# Side-chain swaps in a minibinder against a Salmonella enterica EexN family lipoprotein

Target sequence: MLNNEKNKHYYTHLFFCIGITGCEDKTSVDWYVNHHNEMISKYTKCLLAKSWDDITCQNARSAINLEADKPDVRNGVIEARRQVMNRAMKGGDL

Starting binder sequence: SEEEITREIIRILSPIKSHLIDAIFDLAERIAELEASDEDNGEEIRKLKRKLRIVERMLKDVLKAAREVAQ

Backbone model:
Amino acid sequence: MLNNEKNKHYYTHLFFCIGITGCEDKTSVDWYVNHHNEMISKYTKCLLAKSWDDITCQNARSAINLEADKPDVRNGVIEARRQVMNRAMKGGDL
Amino acid sequence: SEEEITREIIRILSPIKSHLIDAIFDLAERIAELEASDEDNGEEIRKLKRKLRIVERMLKDVLKAAREVAQ
Repeated sequence: MLNNEKNKHYYTHLFFCIGITGCEDKTSVDWYVNHHNEMISKYTKCLLAKSWDDITCQNARSAINLEADKPDVRNGVIEARRQVMNRAMKGGDL
Repeated sequence: SEEEITREIIRILSPIKSHLIDAIFDLAERIAELEASDEDNGEEIRKLKRKLRIVERMLKDVLKAAREVAQ
């Protein structure tokens, strides 16, 4: 059996985390839904980097969609977008 | 006076600019989401890109109008 503590603890731990709720990847959709400040911070970085092919950026965007009705999320998105747009206009990007 | 009319026009244009900017981000992000999907979304992507072009043109026109009114 390969679940001995020395050989494949990483695989056993990973499998166990996948099989229960509460195992949190700090870039997963579920994690971002429960951590709005980090979600908005990640979203802002993704806007600046234009990195929408990055799965962690897609996850932050998906979490924003799920939480869009909450005032802190809506206000955070508005502020992130305005900062990015103001930078683009000031820097000559159209 | 002419100056009061100018200020009122710019006051009207400001929220329009804000809404157009928000629409641009909404459309661009939805298009990127669909392009990342494995599903066949070609028709929806084309429709959204057409709307994005329209909104971008509207923002350009609003910005131009604001500059011209202020002269």

## The site

The site on this EexN family lipoprotein combines a hydrophobic patch (Leu47, Val84, Met85), two arginines (Arg61, Arg81) beside Tyr43, and a loop carrying Trp52. The 71-residue binder initially meets it through helix 1. Binder Ile21 and Phe25 cover the patch, while Asp26 and Glu29 form salt bridges with target Arg81. Glu29 also hydrogen-bonds to target Tyr43, and binder Ala32 rests against target Trp52.

All structures and binding changes described here are model predictions, not experimental observations. Each candidate is built on the running best and compared with it, and every swap is in the binder.

## Helix 1 at the arginines and hydrophobic patch

The first candidate changes Glu29 to Met, which is expected to hurt. Besides its polar bonds, the glutamate lies against target Tyr43, Trp52 and Arg61. Methionine offers similar length but no charge to pair with target Arg81, a plausible cause. The model cannot place this candidate reliably, so its new contacts are unknown.

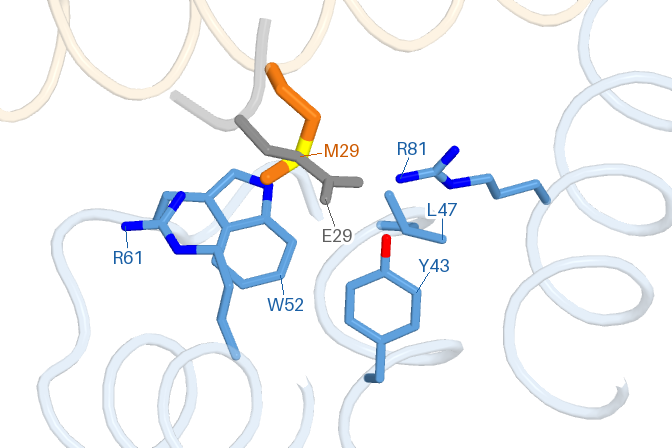
Glu29 to Met near target Tyr43, Trp52, Arg61 and Arg81, with the old side chain in gray, the new one in orange and target residues in blue. Dashes in these pictures mark polar contacts in a single prediction; a bond that most other predictions lack is treated as absent in the text.

Swapping Ile21 to Val is computed to be about neutral. Both branched side chains touch target Met85, so the extra carbon of isoleucine appears dispensable. The starting design remains the running best.

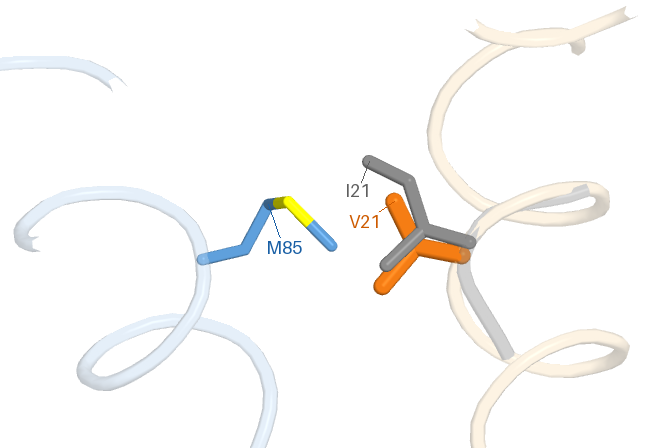
Ile21 to Val beside target Met85.

Glu33 to Asp is computed to be strongly favorable. The glutamate has no stable partner, whereas aspartate forms a salt bridge with target Arg61. Binder Ile21 also gains contact with target Arg81, and binder Ile24 with target Met85. Since the charge is unchanged, the benefit probably comes from how the shorter side chain fits. This candidate becomes the running best.

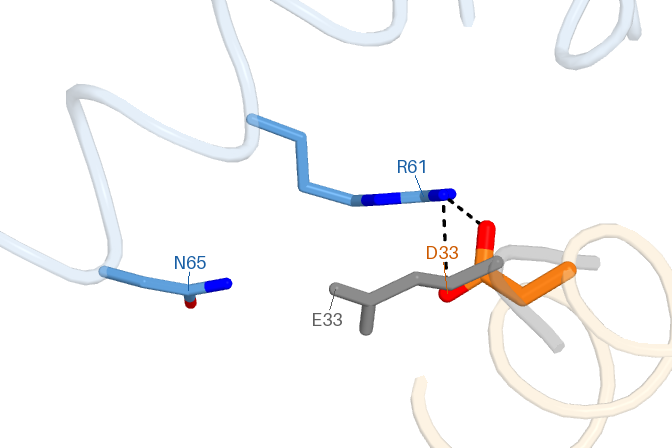
Glu33 to Asp with target Arg61 and Asn65.

Changing Phe25 to Gln is expected to hurt greatly. The ring sits against target Leu47, Val84, Met85 and Arg81, a largely nonpolar setting that would poorly satisfy an amide. No dependable binding geometry emerges for the glutamine candidate.

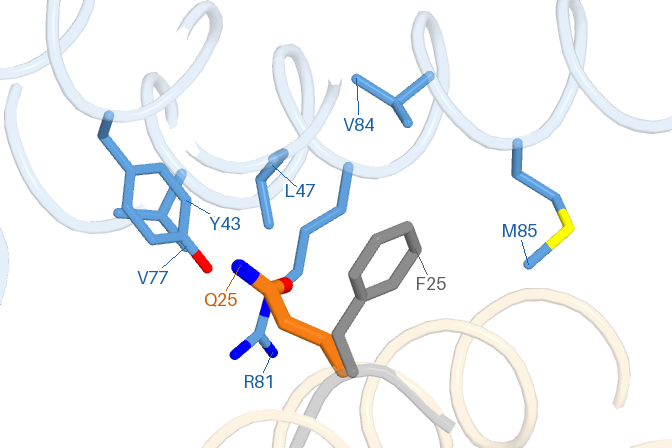
Phe25 to Gln, overlaid on the earlier pose, with target Leu47, Arg81, Val84 and Met85.

For Phe25 to Asn, the computed effect is strongly unfavorable, and the binder's placement is again uncertain. Asparagine is polar and shorter still, so it presumably covers little of the surface the ring occupies.

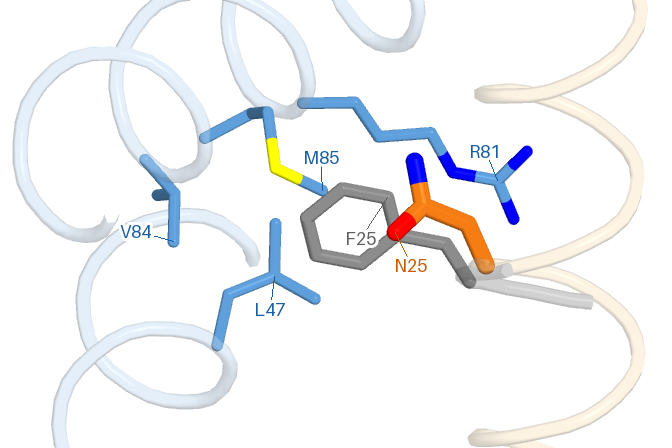
Phe25 to Asn, overlaid on the earlier pose, near target Leu47, Arg81, Val84 and Met85.

The next candidate pairs Phe25 to Met with Asp26 to Asn and is expected to hurt severely. It removes both the ring and a charge that pairs with target Arg81, and yields no trustworthy pose. Methionine may lack the breadth this patch needs, but the two effects cannot be separated. The running best keeps Phe25 and Asp26.

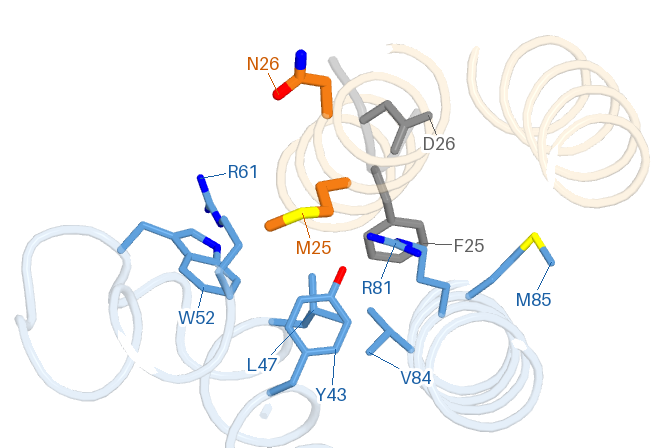
Phe25 to Met and Asp26 to Asn, with target residues including Leu47, Arg81, Val84 and Met85.

## Around target Trp52

Ala32 to Met is expected to help. Alanine touches only target Trp52, while methionine also reaches Tyr43 and Arg61, apparently filling the space among them. The pose shifts: binder Ala28 and Ile31 meet target Trp52, and binder Asp33 lies against target Arg61. In exchange, the recently gained Ile21 and Ile24 contacts disappear, as does a salt bridge from binder Asp22 to target Arg81. Met32 joins the running best.

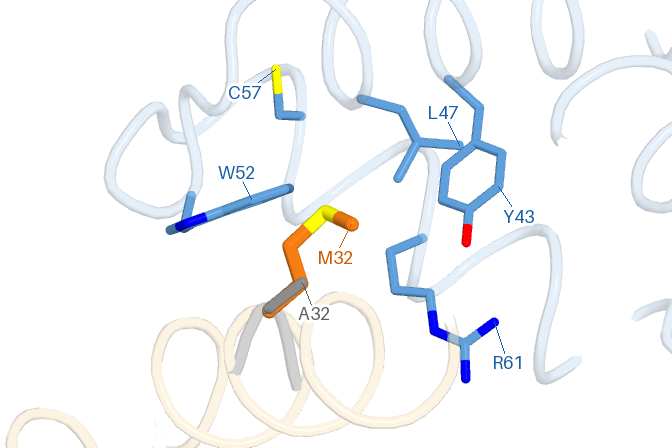
Ala32 to Met among target Tyr43, Trp52 and Arg61, with the old binder overlaid on the new pose.

On helix 2, Leu52 to Ile is expected to make little difference. Leucine only grazes target Trp52, and isoleucine packs against it more fully. Binder Lys49 gains contact with that ring while binder Glu35 loses it, so the changes may cancel. Leucine stays.

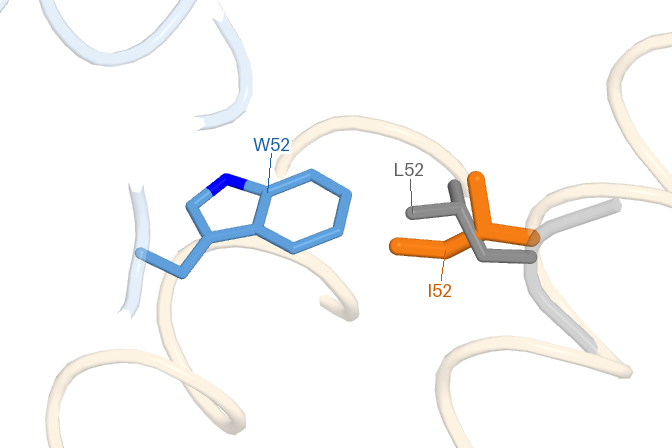
Binder Leu52 to Ile beside target Trp52.

Replacing Ile31 with Tyr is computed to be highly unfavorable. Isoleucine leans on target Trp52, but tyrosine finds no lasting partner. Binder Glu29 loses a salt bridge to target Arg61, Asp33 loses its packing on that arginine, and Met32 leaves target Tyr43. Binder Ile24 regains target Met85, yet the bulky ring seems to unsettle the center of the interface, and the swap is dropped.

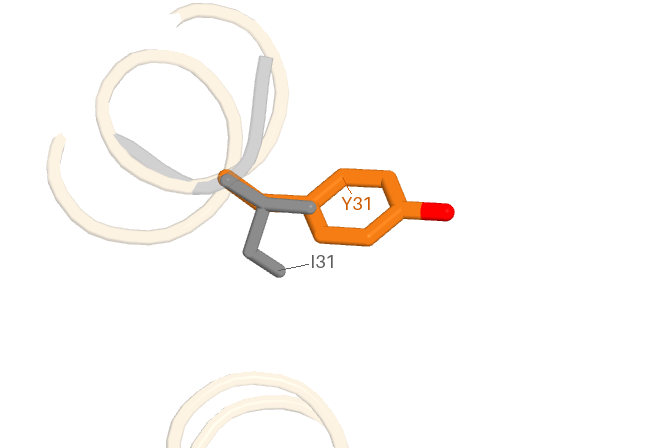
Ile31 to Tyr, with the old binder overlaid on the new pose and no target residue near enough to draw.

Glu35 to Gly is computed to be favorable. The glutamate lies against target Trp52, Asp53 and Gln58, whereas glycine just brushes Gln58. Binder Lys49 now forms a salt bridge with target Asp53. Met32 trades target Tyr43 for Cys57, and binder Ala36 leaves target Gln58. Removing a negative charge beside target Asp53 may outweigh the lost packing and glycine's usual cost to a helix. The running best now carries Gly35.

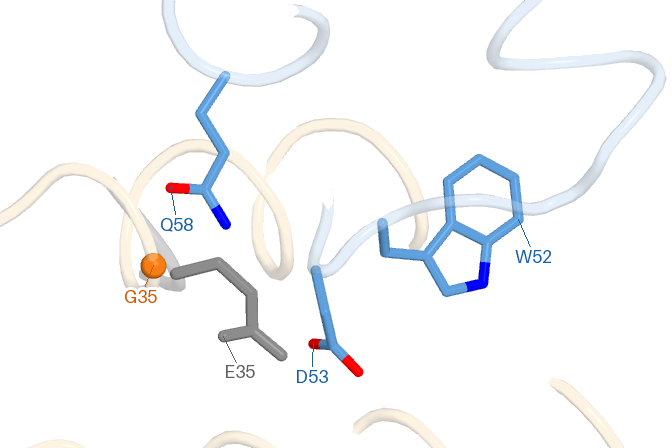
Glu35 to Gly near target Trp52, Asp53 and Gln58.

With Met32 to Phe, the computed effect is roughly neutral. The ring keeps methionine's contacts with target Trp52, Cys57 and Arg61 and adds Tyr43, Cys46 and Ser51, while binder Lys49 meets target Trp52. However, binder Glu29 loses its hydrogen bond and packing with target Tyr43, and Asp33 no longer packs against target Arg61. The larger group seems to gain at its neighbors' expense, and Met32 is retained.

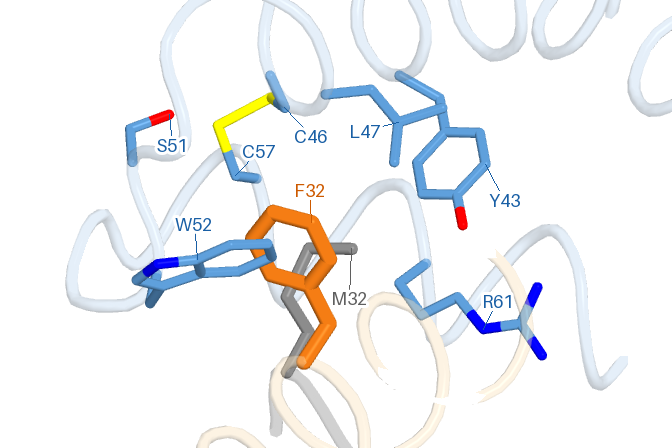
Met32 to Phe among target Tyr43, Cys46, Ser51, Trp52, Cys57 and Arg61.

## Both helices across the site

Together, Glu29 to Asp and Val55 to Thr are expected to help. Aspartate preserves the hydrogen bond to target Tyr43 and the salt bridges to Arg61 and Arg81, and binder Met32 regains target Tyr43. Neither residue at binder position 55 makes sustained contact with the target. A shorter acid may leave Met32 more room, but neither swap is tested alone, so neither can be credited. Both enter the running best.

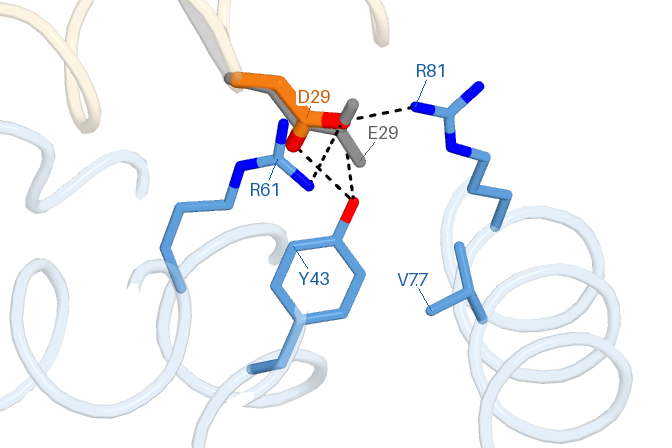
Glu29 to Asp with target Tyr43, Arg61 and Arg81.

Leu59 to Ile, on helix 2, is computed to be unfavorable. Leucine touches target Met85 and Leu94, and isoleucine holds neither. Binder Lys60 and Leu63 also lose target Leu94. Branching closer to the backbone probably spoils the fit despite the identical size, and Leu59 stays.

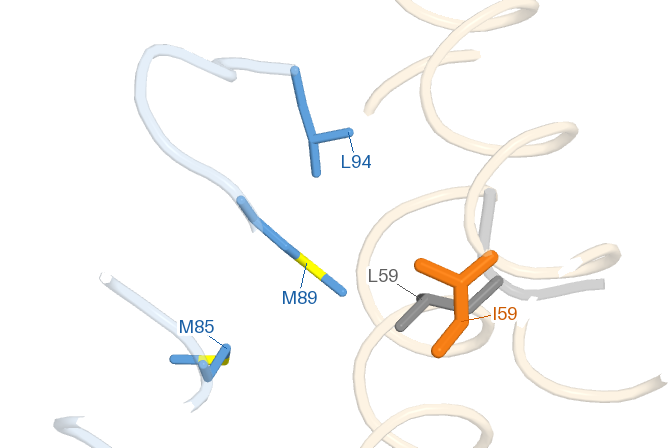
Leu59 to Ile near target Met85, Met89 and Leu94.

Combining Asp26 to Trp with Met32 to Tyr is expected to hurt substantially. Tryptophan gives up the salt bridge to target Arg81 and finds no replacement. Tyrosine keeps target Trp52, Cys57 and Arg61 but misses Tyr43. Binder Asp29 also stops packing against target Tyr43, and the bridge from binder Lys49 to target Asp53 breaks. Either swap could be responsible, and neither is kept.

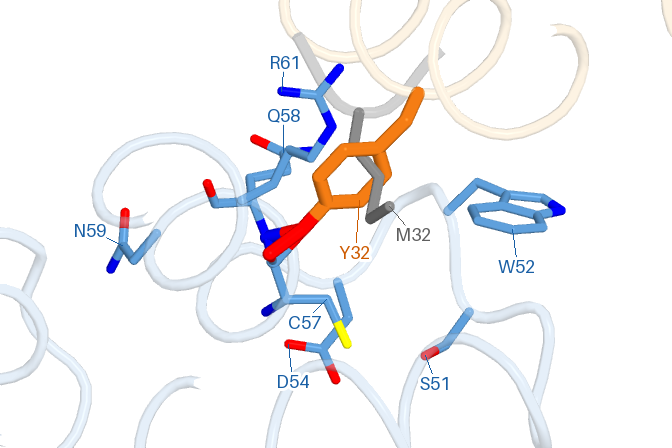
Met32 to Tyr near target Trp52, Cys57, Gln58 and Arg61.

Returning Met32 to Ala is expected to hurt. Alanine still touches target Trp52 and Arg61 but cannot reach Tyr43 or Cys57. This supports the inference that the space suits a longer hydrophobic side chain, and methionine remains.

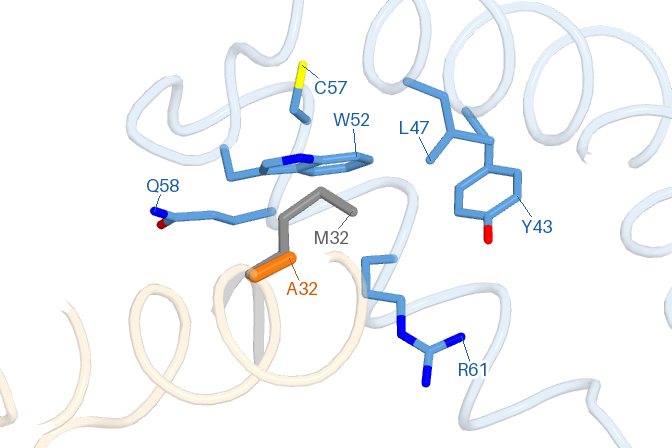
Met32 to Ala among target Tyr43, Trp52, Cys57 and Arg61.

Asp33 to Leu is computed to leave binding essentially unchanged. Aspartate's salt bridge to target Arg61 and hydrogen bond to Asn65 give way to packing against both residues. Binder Met32 gains target Gln58, which also hydrogen-bonds to the backbone of binder Ala36. These contacts may compensate, suggesting that fit matters more than charge here. The running best keeps Asp33.

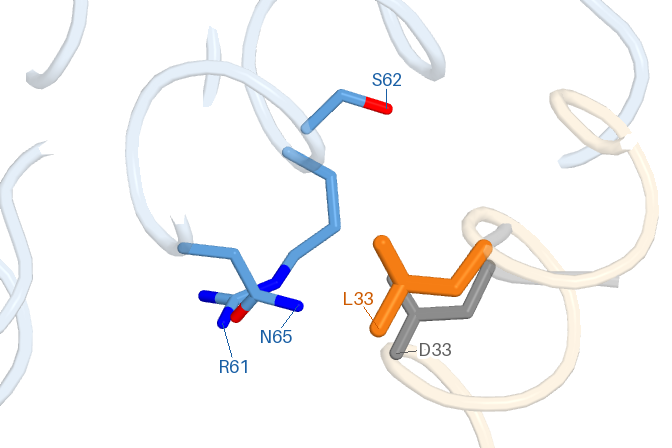
Asp33 to Leu beside target Arg61, Ser62 and Asn65.

Swapping Leu52 to Met is expected to have little effect. Both side chains rest on target Trp52, which seems tolerant of different aliphatic shapes at this position. The running best is unchanged.

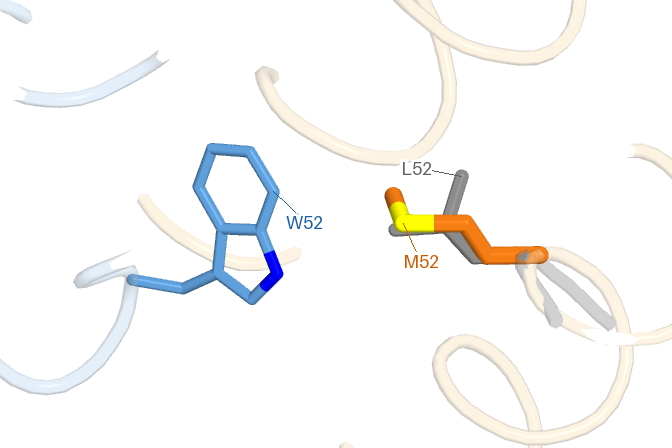
Binder Leu52 to Met against target Trp52.

## The complete interface

The best design overall carries Glu29 to Asp, Ala32 to Met, Glu33 to Asp, Glu35 to Gly and Val55 to Thr. It is computed to be far more favorable than the start, and its interface is predicted with confidence.

Final binder sequence: SEEEITREIIRILSPIKSHLIDAIFDLADRIMDLGASDEDNGEEIRKLKRKLRITERMLKDVLKAAREVAQ

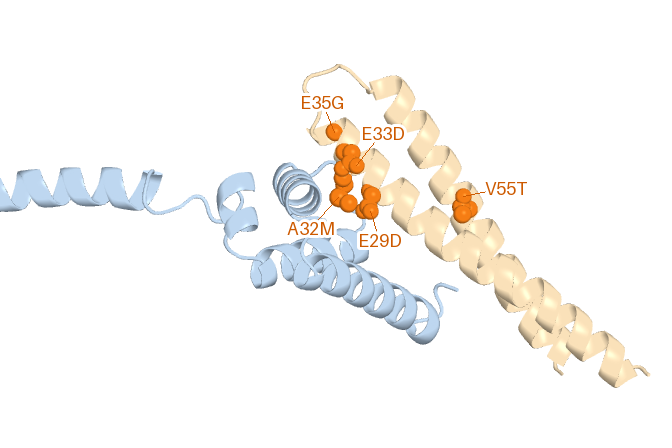
The final complex, with the target in pale blue, the binder in pale orange and side chains that differ from the start as orange spheres.

The predictions favor a broad hydrophobic ring at binder position 25, covering target Leu47, Val84 and Met85, and an acid at 29 linking target Tyr43, Arg61 and Arg81. Binder Asp26 also pairs with target Arg81, although its contribution is never isolated. Position 33 does better with Asp than Glu, and Leu is a comparable alternative in the final design.

Around target Trp52, they favor Met or Phe at binder position 32, Ile at 31 and an aliphatic residue at 52. Gly is preferred to Glu at 35, where it accompanies a salt bridge from binder Lys49 to target Asp53. On helix 2, Leu59 holds target Met85 and Leu94, with binder Lys60 and Leu63 also touching Leu94.

The computed results argue against polar amides at binder position 25, Met at 29, Tyr at 31, Ala at 32, Ile at 59, and the two tested combinations that remove Asp26.